# Designing an antibody against a phage LZ1 protein

The target is the uncharacterized 14.8 kDa protein in the frd-Gp32 intergenic region of Enterobacteria phage LZ1.

Target sequence: MEIGKKYELNPHRIKSFIDISSSNANMVGIIQENGGWFEVKSILSLDGFDYVTEIICANGEIYNDDGMGDDYFELSEEEFYCFREYKEPTSEEDKVEDKVYDVTKIHCIVDENNVDEIIELLRKTFKA

Starting antibody Fv, numbered sequentially along each chain: VH: EVTLKESGPALVKPTQTLTLTCTFSGFPFTTGTMGLGWIRQPPGKALEWLANIEEDDEKYYNPSLKNRLTISKDTSKNQVVLTMTNMDPVDTATYYCARFQKISVTVWGQGTMVTVSS VL: DIQMTQSPSSLSASVGDRVTITCLASEDIDYELAWYQQKPGKAPKLLIYAADNLQSGVPSRFSGSGSGTDYTLTISSLQPEDFATYYCQQKYGNSFTFGGGTKVEIK

In silico complex, binder last:
Amino acid sequence: MEIGKKYELNPHRIKSFIDISSSNANMVGIIQENGGWFEVKSILSLDGFDYVTEIICANGEIYNDDGMGDDYFELSEEEFYCFREYKEPTSEEDKVEDKVYDVTKIHCIVDENNVDEIIELLRKTFKA
Amino acid sequence: EVTLKESGPALVKPTQTLTLTCTFSGFPFTTGTMGLGWIRQPPGKALEWLANIEEDDEKYYNPSLKNRLTISKDTSKNQVVLTMTNMDPVDTATYYCARFQKISVTVWGQGTMVTVSS
Amino acid sequence: DIQMTQSPSSLSASVGDRVTITCLASEDIDYELAWYQQKPGKAPKLLIYAADNLQSGVPSRFSGSGSGTDYTLTISSLQPEDFATYYCQQKYGNSFTFGGGTKVEIK
């Protein structure tokens, strides 16, 4: 991770992040409740490991290692693999409540219970 | 910058309690780590985790040895202490103090050999 | 209970050889794995953390790969100082478990 770059949890690794430490569920909450991504503001290097010690969330809220209880935020370098660089949408249309990743193909099973949701997903993902 | 040094008896008789002390320097209890603890290695055999203790005094023990282990710390003395009850010749090993990150073990002491013998 | 199976238990190789050591977990450990080098009479030394991240100061000839239950340490071109015993280690929940070790010997 680098100061000034934006990151989000990899959806496939959220369970892994919480399994590393159960208190990491609080940091998942911080990220998800404040816009789903953050910018790295501070990094501490100690004993050959980097630690993210301050972030600014998508909504502008700041969290750091001085936070108390559920407001505490610190990432160890060993946890960085659970995250990926966040790429902002290229246009305002791409930002409309659709957190679409850079997707070129979707594989899904469609049934009566999800068809409307899948149609909306396809429209947002491929701008149809 | 974190250093760790083990101290304790080189020889213990069967059934006795082993007490090992780890004296540390630097700041091993930074938040975001799993603190300090102990790993042992019988001669010619694999490494085995025993226990670790965090800054907030949270403690974790190897489940197979939990009934025999107690870990504590005194940060004013720069010490972490392990006790292991009812020692047996199979417990003969080199005992390492170590600094635990969330996944890996990054700083190791030089180790202290403990022989359990009549 | 997660069990780690490390293979081979020993191997003989020459300087310049490519060496591959494997570690199999009994359950999906999702990259919560590290690799260590240990020379006789010395404490272990961390090589790789989180399956594929090289520790600072470790030569680039060392690499890690894998996912799920299957993980691999590779030495791309064996050097004289690389003859040692290698251990994998998993962390799952609050427990640390080491593999049985792989002794790399000169041929």

All structures and binding effects described here come from a predictive model, not from laboratory measurements.

## CDR-H3 and its neighbours

Problem: What do VH I103Y and VL Q55Y do to the starting design, the first baseline?

Solution: Computed binding holds roughly steady, so the baseline stays. VH Tyr103 keeps isoleucine's backbone hydrogen bond to target Glu78 but trades packing on target Ile20 for Tyr81. VL Tyr55 bonds to the target's Asp47 backbone, which glutamine only grazes. VL Asp30 loses contacts, perhaps cancelling these gains.

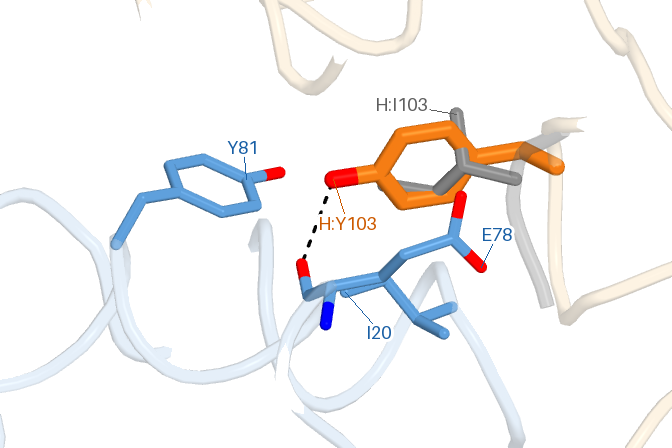
VH I103Y, with the old side chain gray, the new one orange, and target Ile20, Glu78 and Tyr81 blue. Only one of the repeated predictions is pictured each time, with dashes for its possible hydrogen bonds; the text counts only contacts that most of the models share.

Problem: How does VH I103N fare with VL E32Y?

Solution: The design ranks far worse. In the baseline, VH Ile103 and VL Glu32 both rest against target Ile20. Polar asparagine may suit that hydrophobic spot poorly, but the new complex is too uncertain to show what replaces these contacts.

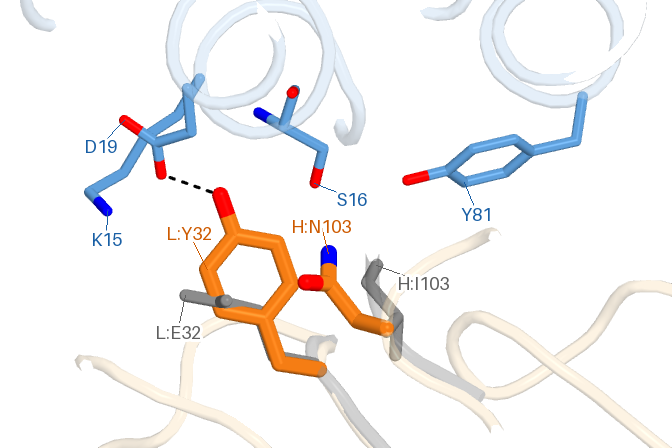
VH I103N and VL E32Y near target Asp19 and Tyr81, with the old binder overlaid on the new pose.

Problem: What if VH I103N accompanies VH T31K instead?

Solution: Computed binding drops sharply, leaving no reliable arrangement. The mutations put at risk VH Thr31's hydrogen bonds to target Tyr72 and Glu74, along with VH Ile103's packing. Asparagine is the shared suspect, although it is never tested alone.

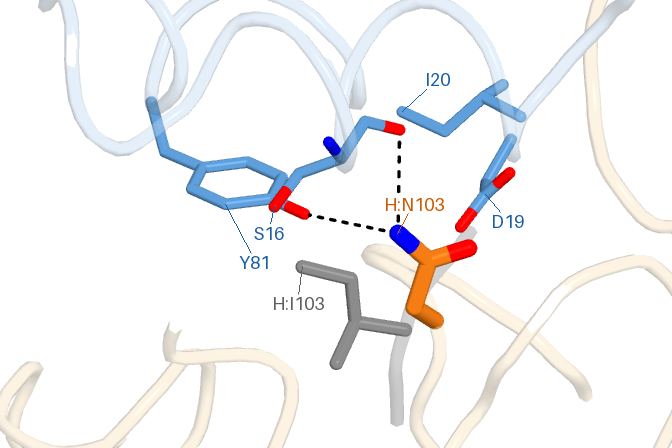
VH I103N near target Ile20 and Tyr81, with the old binder overlaid on the new pose.

Problem: What happens with VH T31S and VH I103L?

Solution: The ranking barely moves, and neither is kept. VH Leu103 reproduces isoleucine's contacts with target Ile20 and Glu78, suggesting that another aliphatic side chain serves here. VH Ser31 keeps threonine's hydrogen bond to target Glu74 but loses the one to Tyr72.

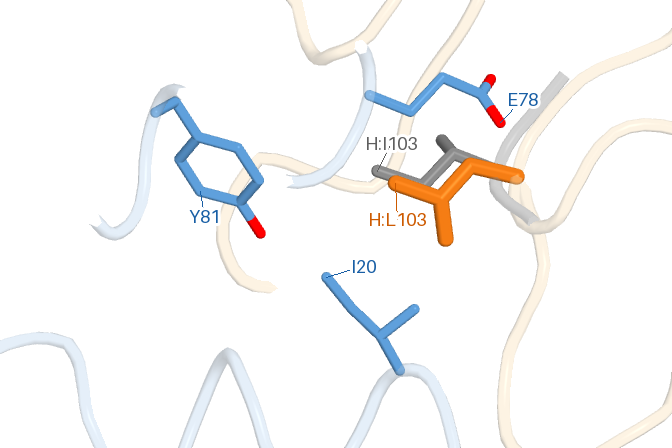
VH I103L beside target Ile20, Glu78 and Tyr81.

Problem: How do VH S104H and VL E32M affect the complex?

Solution: They are predicted to destabilize it. VL Met32 still touches target Ile20 and removes a negative charge near target Asp19. However, VH His104 loses serine's backbone hydrogen bond to target Glu78, and VH Arg99's salt bridge to target Asp47 disappears. These losses may outweigh the relieved repulsion.

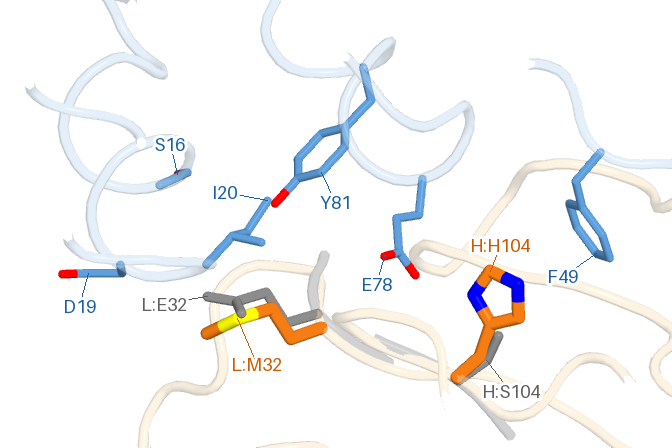
VH S104H and VL E32M with target Asp19, Ile20, Phe49 and Glu78.

Problem: What follows from VH Q101N and VH K102N?

Solution: The pair is expected to hurt badly. In the baseline, VH Gln101 hydrogen-bonds to target Tyr51, while VH Lys102 lies against target Ile20 and forms a salt bridge with Glu79. Asparagine lacks lysine's reach and charge, a plausible cost that the uncertain structure cannot confirm.

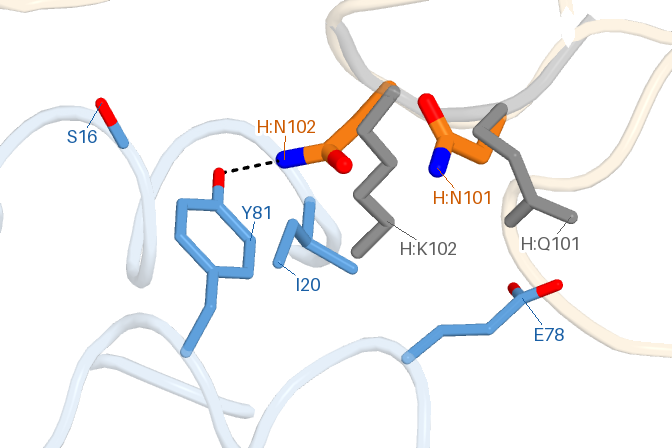
VH Q101N and K102N near target Ile20 and Glu78, with the old binder overlaid on the new pose.

Problem: Where does a design with VH G32F and VL Y92E rank?

Solution: It sits about level with the baseline, which stays. VH Phe32 covers target Leu44, Leu46, Tyr51 and Glu74, where glycine offers little. VL Glu92 loses tyrosine's faint contact with target Lys15 and Asp19. The added packing brings no evident net benefit.

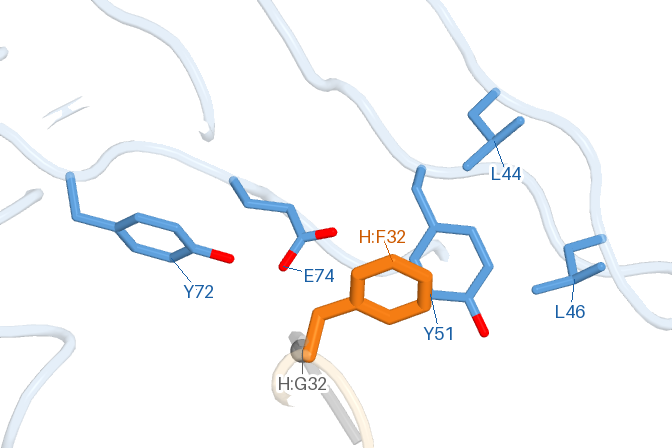
VH G32F among target Leu44, Leu46, Tyr51 and Glu74.

Problem: What is the effect of VH I103K with VH T106W?

Solution: Computed binding goes down steeply, and the model cannot place the antibody reliably. Lysine puts charge where VH Ile103 meets target Ile20, and tryptophan adds bulk where VH Thr106 meets target Phe49. Either could be responsible.

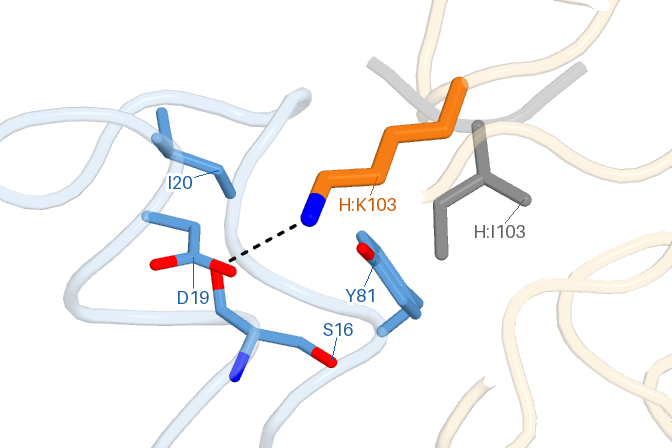
VH I103K near target Asp19 and Ile20, with the old binder overlaid on the new pose.

## CDR-L1 and the heavy-chain loops

Problem: How does the complex respond to VH Q101E and VL E32K?

Solution: The design ranks better and becomes the baseline. VL Glu32 sits near the like charge of target Asp19, whereas lysine forms a salt bridge with it and still touches target Ile20. VH Glu101 keeps glutamine's hydrogen bond to target Tyr51 and adds one to Ser76, though it lies near acidic target Glu78. The VL charge reversal is an appealing explanation, but it is not isolated.

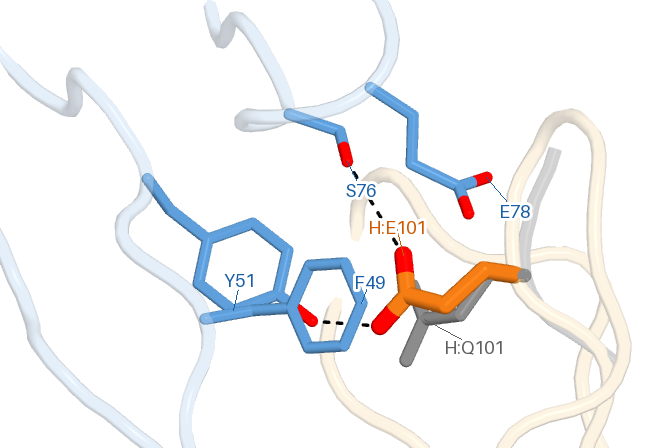
VH Q101E with target Phe49, Tyr51, Ser76 and Glu78.

Problem: What do VH T106S and VL Y31K do to this baseline?

Solution: Predicted binding is essentially unchanged, so neither is adopted. VH Ser106 gives up most of threonine's contact with target Phe49. VL Lys31 stays against target Tyr81 but replaces tyrosine's hydrogen bond to target Arg13 with a nearby like charge. A new bond from VL Lys32 to target Ser16 may compensate.

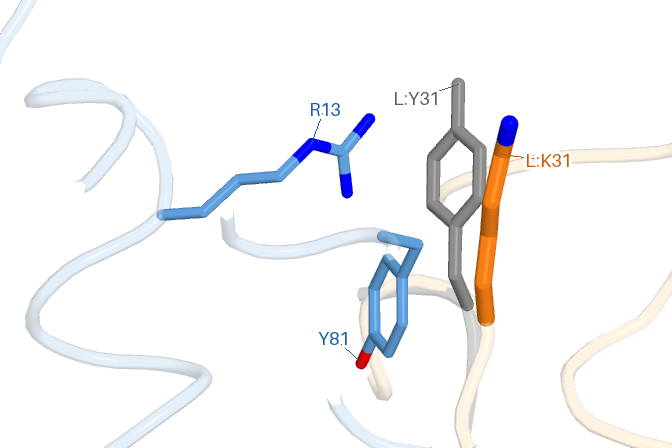
VL Y31K beside target Arg13 and Tyr81.

Problem: What if VL Y31K comes with VH G32K?

Solution: Computed binding goes up slightly, and both join the baseline. VH Lys32 lies against target Tyr72, replacing glycine's backbone hydrogen bond to target Glu74. VL Lys31 again loses the bond to target Arg13. VH Glu101 is no longer close in charge to target Glu78, which may contribute.

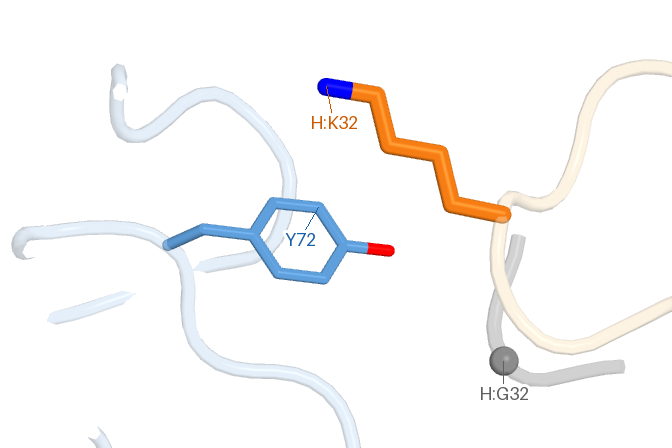
VH G32K beside target Tyr72, with the old binder overlaid on the new pose.

Problem: What comes of restoring the starting residues through VL K31Y and VL K32E?

Solution: The reversal is expected to hurt and is dropped. VL Tyr31 regains its hydrogen bond to target Arg13, but VL Glu32 loses lysine's bond to target Ser16. This fits a preference for lysine near target Ser16 and Asp19, although both positions change together.

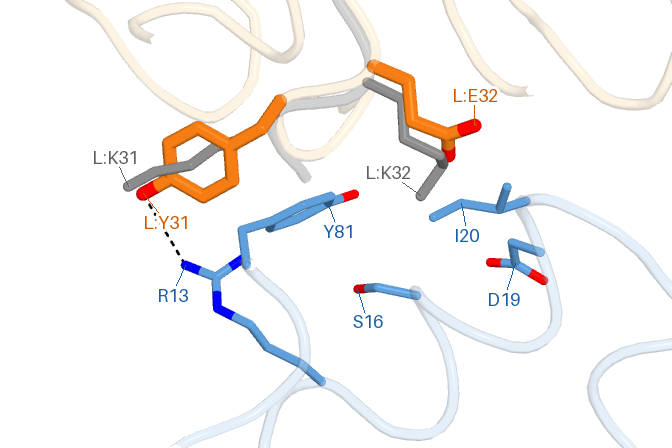
VL K31Y and K32E with target Arg13, Ser16, Asp19 and Tyr81.

Problem: How do VH K32V and VH T33L compare with the baseline?

Solution: They rank about the same and are not kept. VH Val32 shifts packing from target Tyr72 to Tyr51 and Glu74, while VH Leu33 swaps packing on target Glu74 for a backbone hydrogen bond. VH Arg99 and VH Lys102 lose their salt bridges, possibly offsetting new contacts.

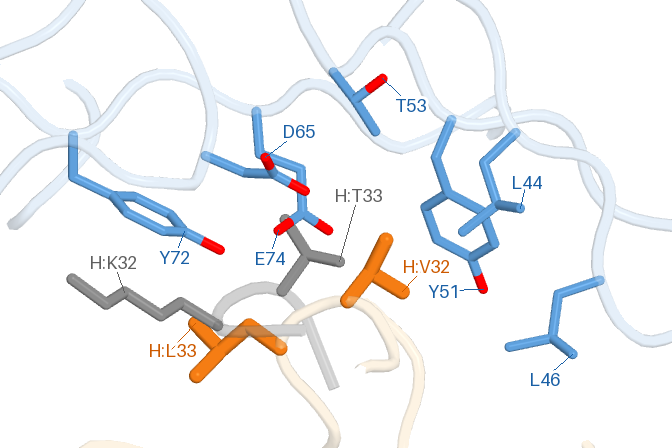
VH K32V and T33L near target Tyr51, Tyr72 and Glu74, with the old binder overlaid on the new pose.

## Around CDR-L3 and CDR-H3

Problem: What results from VH P28L and VL K91R?

Solution: Computed binding hardly changes, and the baseline stands. VL Arg91 bonds to the target's Ile20 backbone just as lysine does. VH Leu28 loses proline's contact with target Leu46, but VH Thr30 takes it up, so the interface seems to absorb both mutations.

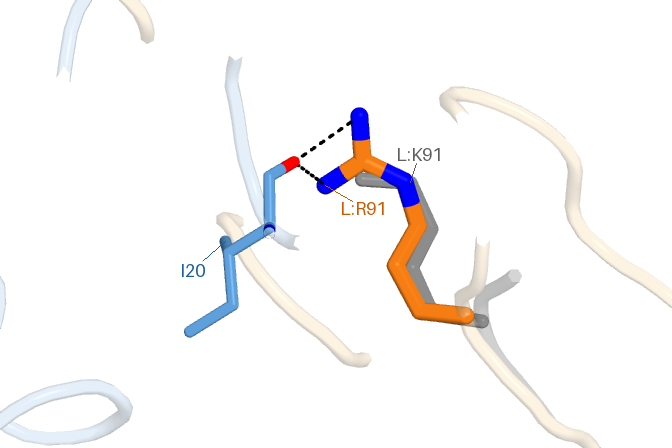
VL K91R beside target Ile20.

Problem: How does VH K102W fare alongside VL A50K?

Solution: The pair is predicted to destabilize the complex severely, leaving no trustworthy structure. Tryptophan cannot reproduce VH Lys102's salt bridge to target Glu79, and lysine may crowd the spot where VL Ala50 meets target Tyr81. Their effects cannot be separated.

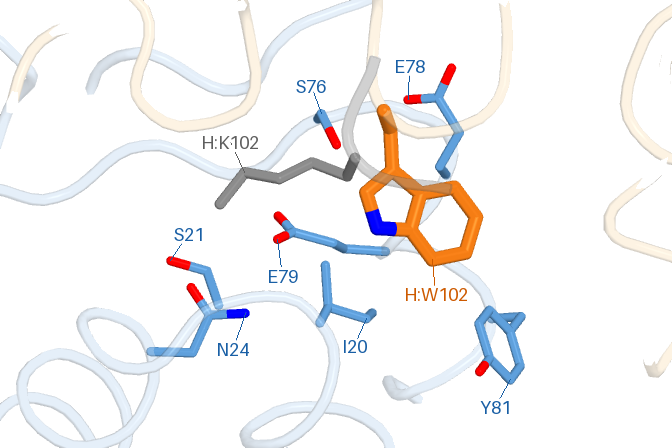
VH K102W with target Ile20, Asn24, Glu78 and Glu79.

Problem: What do VH E101G and VL K91V do?

Solution: They are expected to help, and both enter the baseline. VH Gly101 gives up glutamate's hydrogen bond to target Tyr51, and VL Val91 gives up lysine's bond to the target's Ile20 backbone. Elsewhere, VH Thr33 gains a hydrogen bond to target Glu74, and VH Met34 settles against target Leu46 and Tyr51. Smaller residues may let CDR-H1 seat more closely, and removing an acid near target Glu78 could also contribute.

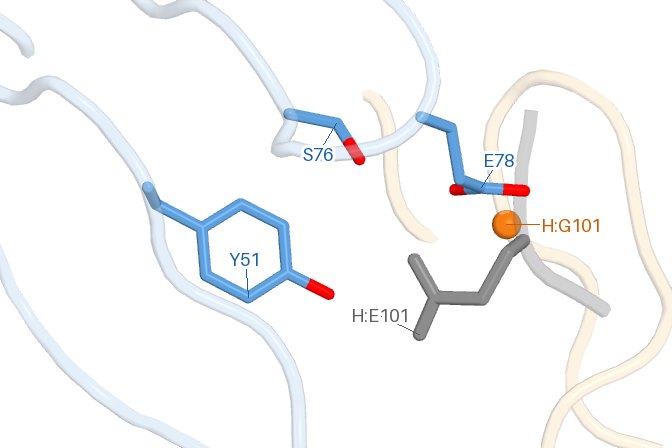
VH E101G with target Tyr51, Ser76 and Glu78.

Problem: Where do VH G101R and VL N94T leave the design?

Solution: It ranks far worse, and its placement is uncertain. Arginine may not fit where VH Gly101 only brushes target Glu78, despite the complementary charge. Threonine may also disturb VL Asn94's hydrogen bonds to target Ser21 and the Ile20 backbone.

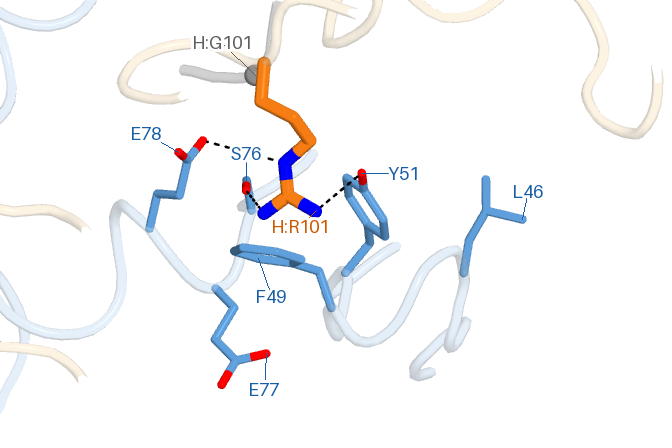
VH G101R with target Phe49, Tyr51 and Glu78.

Problem: What is the effect of VH R99K with VL Q55V?

Solution: Computed binding falls a long way. VH Lys99 keeps the salt bridge to target Asp47 and bonds to Tyr51, but lacks arginine's packing. VL Val55 nearly loses glutamine's contact with target Phe49. Hydrogen bonds to target Glu74 and Asn24 also disappear, yet the contacts do not fully explain so large a drop.

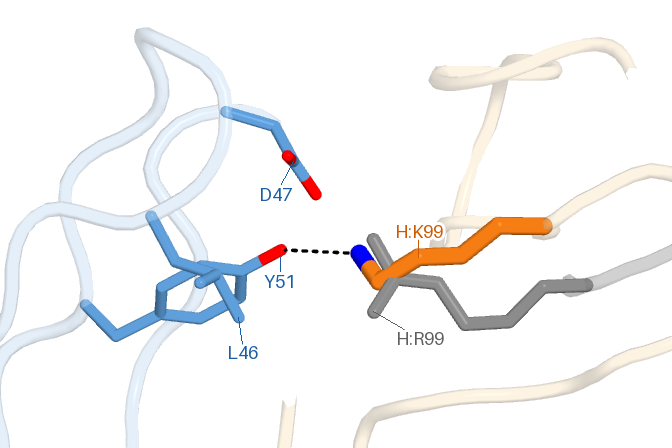
VH R99K beside target Leu46, Asp47 and Tyr51.

Problem: How does the complex respond to VL Y92S and VL G93S?

Solution: The ranking is about the same, so the baseline is retained. VL Ser92 replaces tyrosine's packing on target Asp19 with a hydrogen bond. VL Ser93 keeps glycine's backbone pairing with that residue, an interaction that needs no side chain.

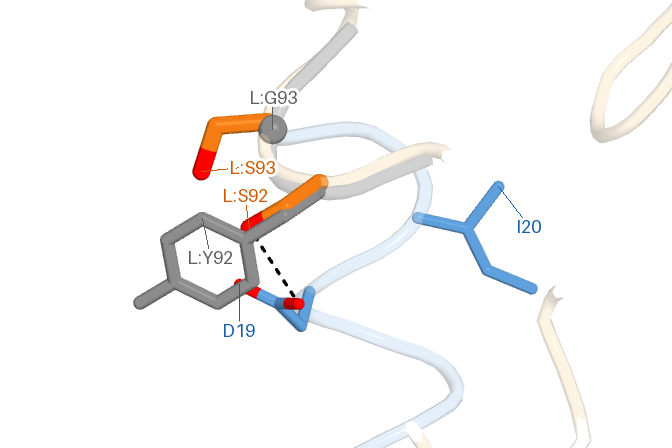
VL Y92S and G93S beside target Asp19 and Ile20.

## The whole interface

The best design carries VH G32K and Q101G with VL Y31K, E32K and K91V. It ranks far better than the start, and its interface is predicted with moderate confidence.

Final sequence: VH: EVTLKESGPALVKPTQTLTLTCTFSGFPFTTKTMGLGWIRQPPGKALEWLANIEEDDEKYYNPSLKNRLTISKDTSKNQVVLTMTNMDPVDTATYYCARFGKISVTVWGQGTMVTVSS VL: DIQMTQSPSSLSASVGDRVTITCLASEDIDKKLAWYQQKPGKAPKLLIYAADNLQSGVPSRFSGSGSGTDYTLTISSLQPEDFATYYCQQVYGNSFTFGGGTKVEIK

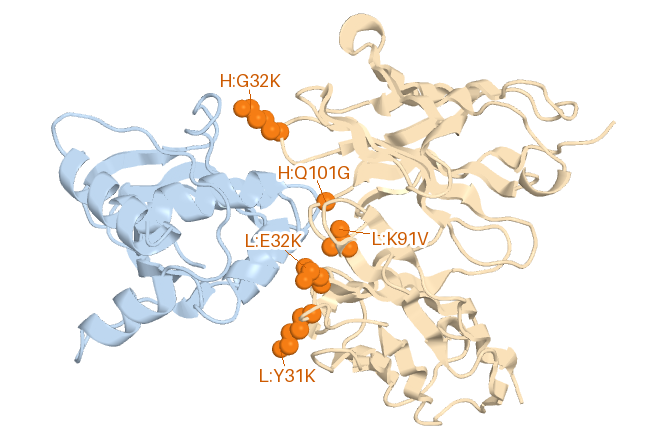
The final complex, with the target pale blue, the binder pale orange and the mutated side chains as orange spheres.

The predictions favor a CDR-H3 that holds target Glu78 through backbone hydrogen bonds from VH positions 102 to 104. They favor lysine at VH 102 facing target Glu79, a hydrophobic residue at VH 103, serine at VH 104, and arginine at VH 99 facing target Asp47. Glycine at VH 101 appears to leave room for CDR-H1 to reach target Leu46, Tyr51 and Glu74.

On the light chain, they favor lysine over glutamate at VL 32, near target Asp19, and a CDR-L3 backbone paired with target Asp19 and Ile20. VH 32 and VL 91 to 93 tolerate some variety.

Because mutations come in pairs, the warnings are tentative. The predictions disfavor designs with asparagine or lysine at VH 103, replacements for VH Arg99 or VH Lys102, or bulky residues at VH 104, VH 106 or VL 50. Even beside an acidic target patch, added positive charge, such as arginine at VH 101, does not guarantee better computed binding.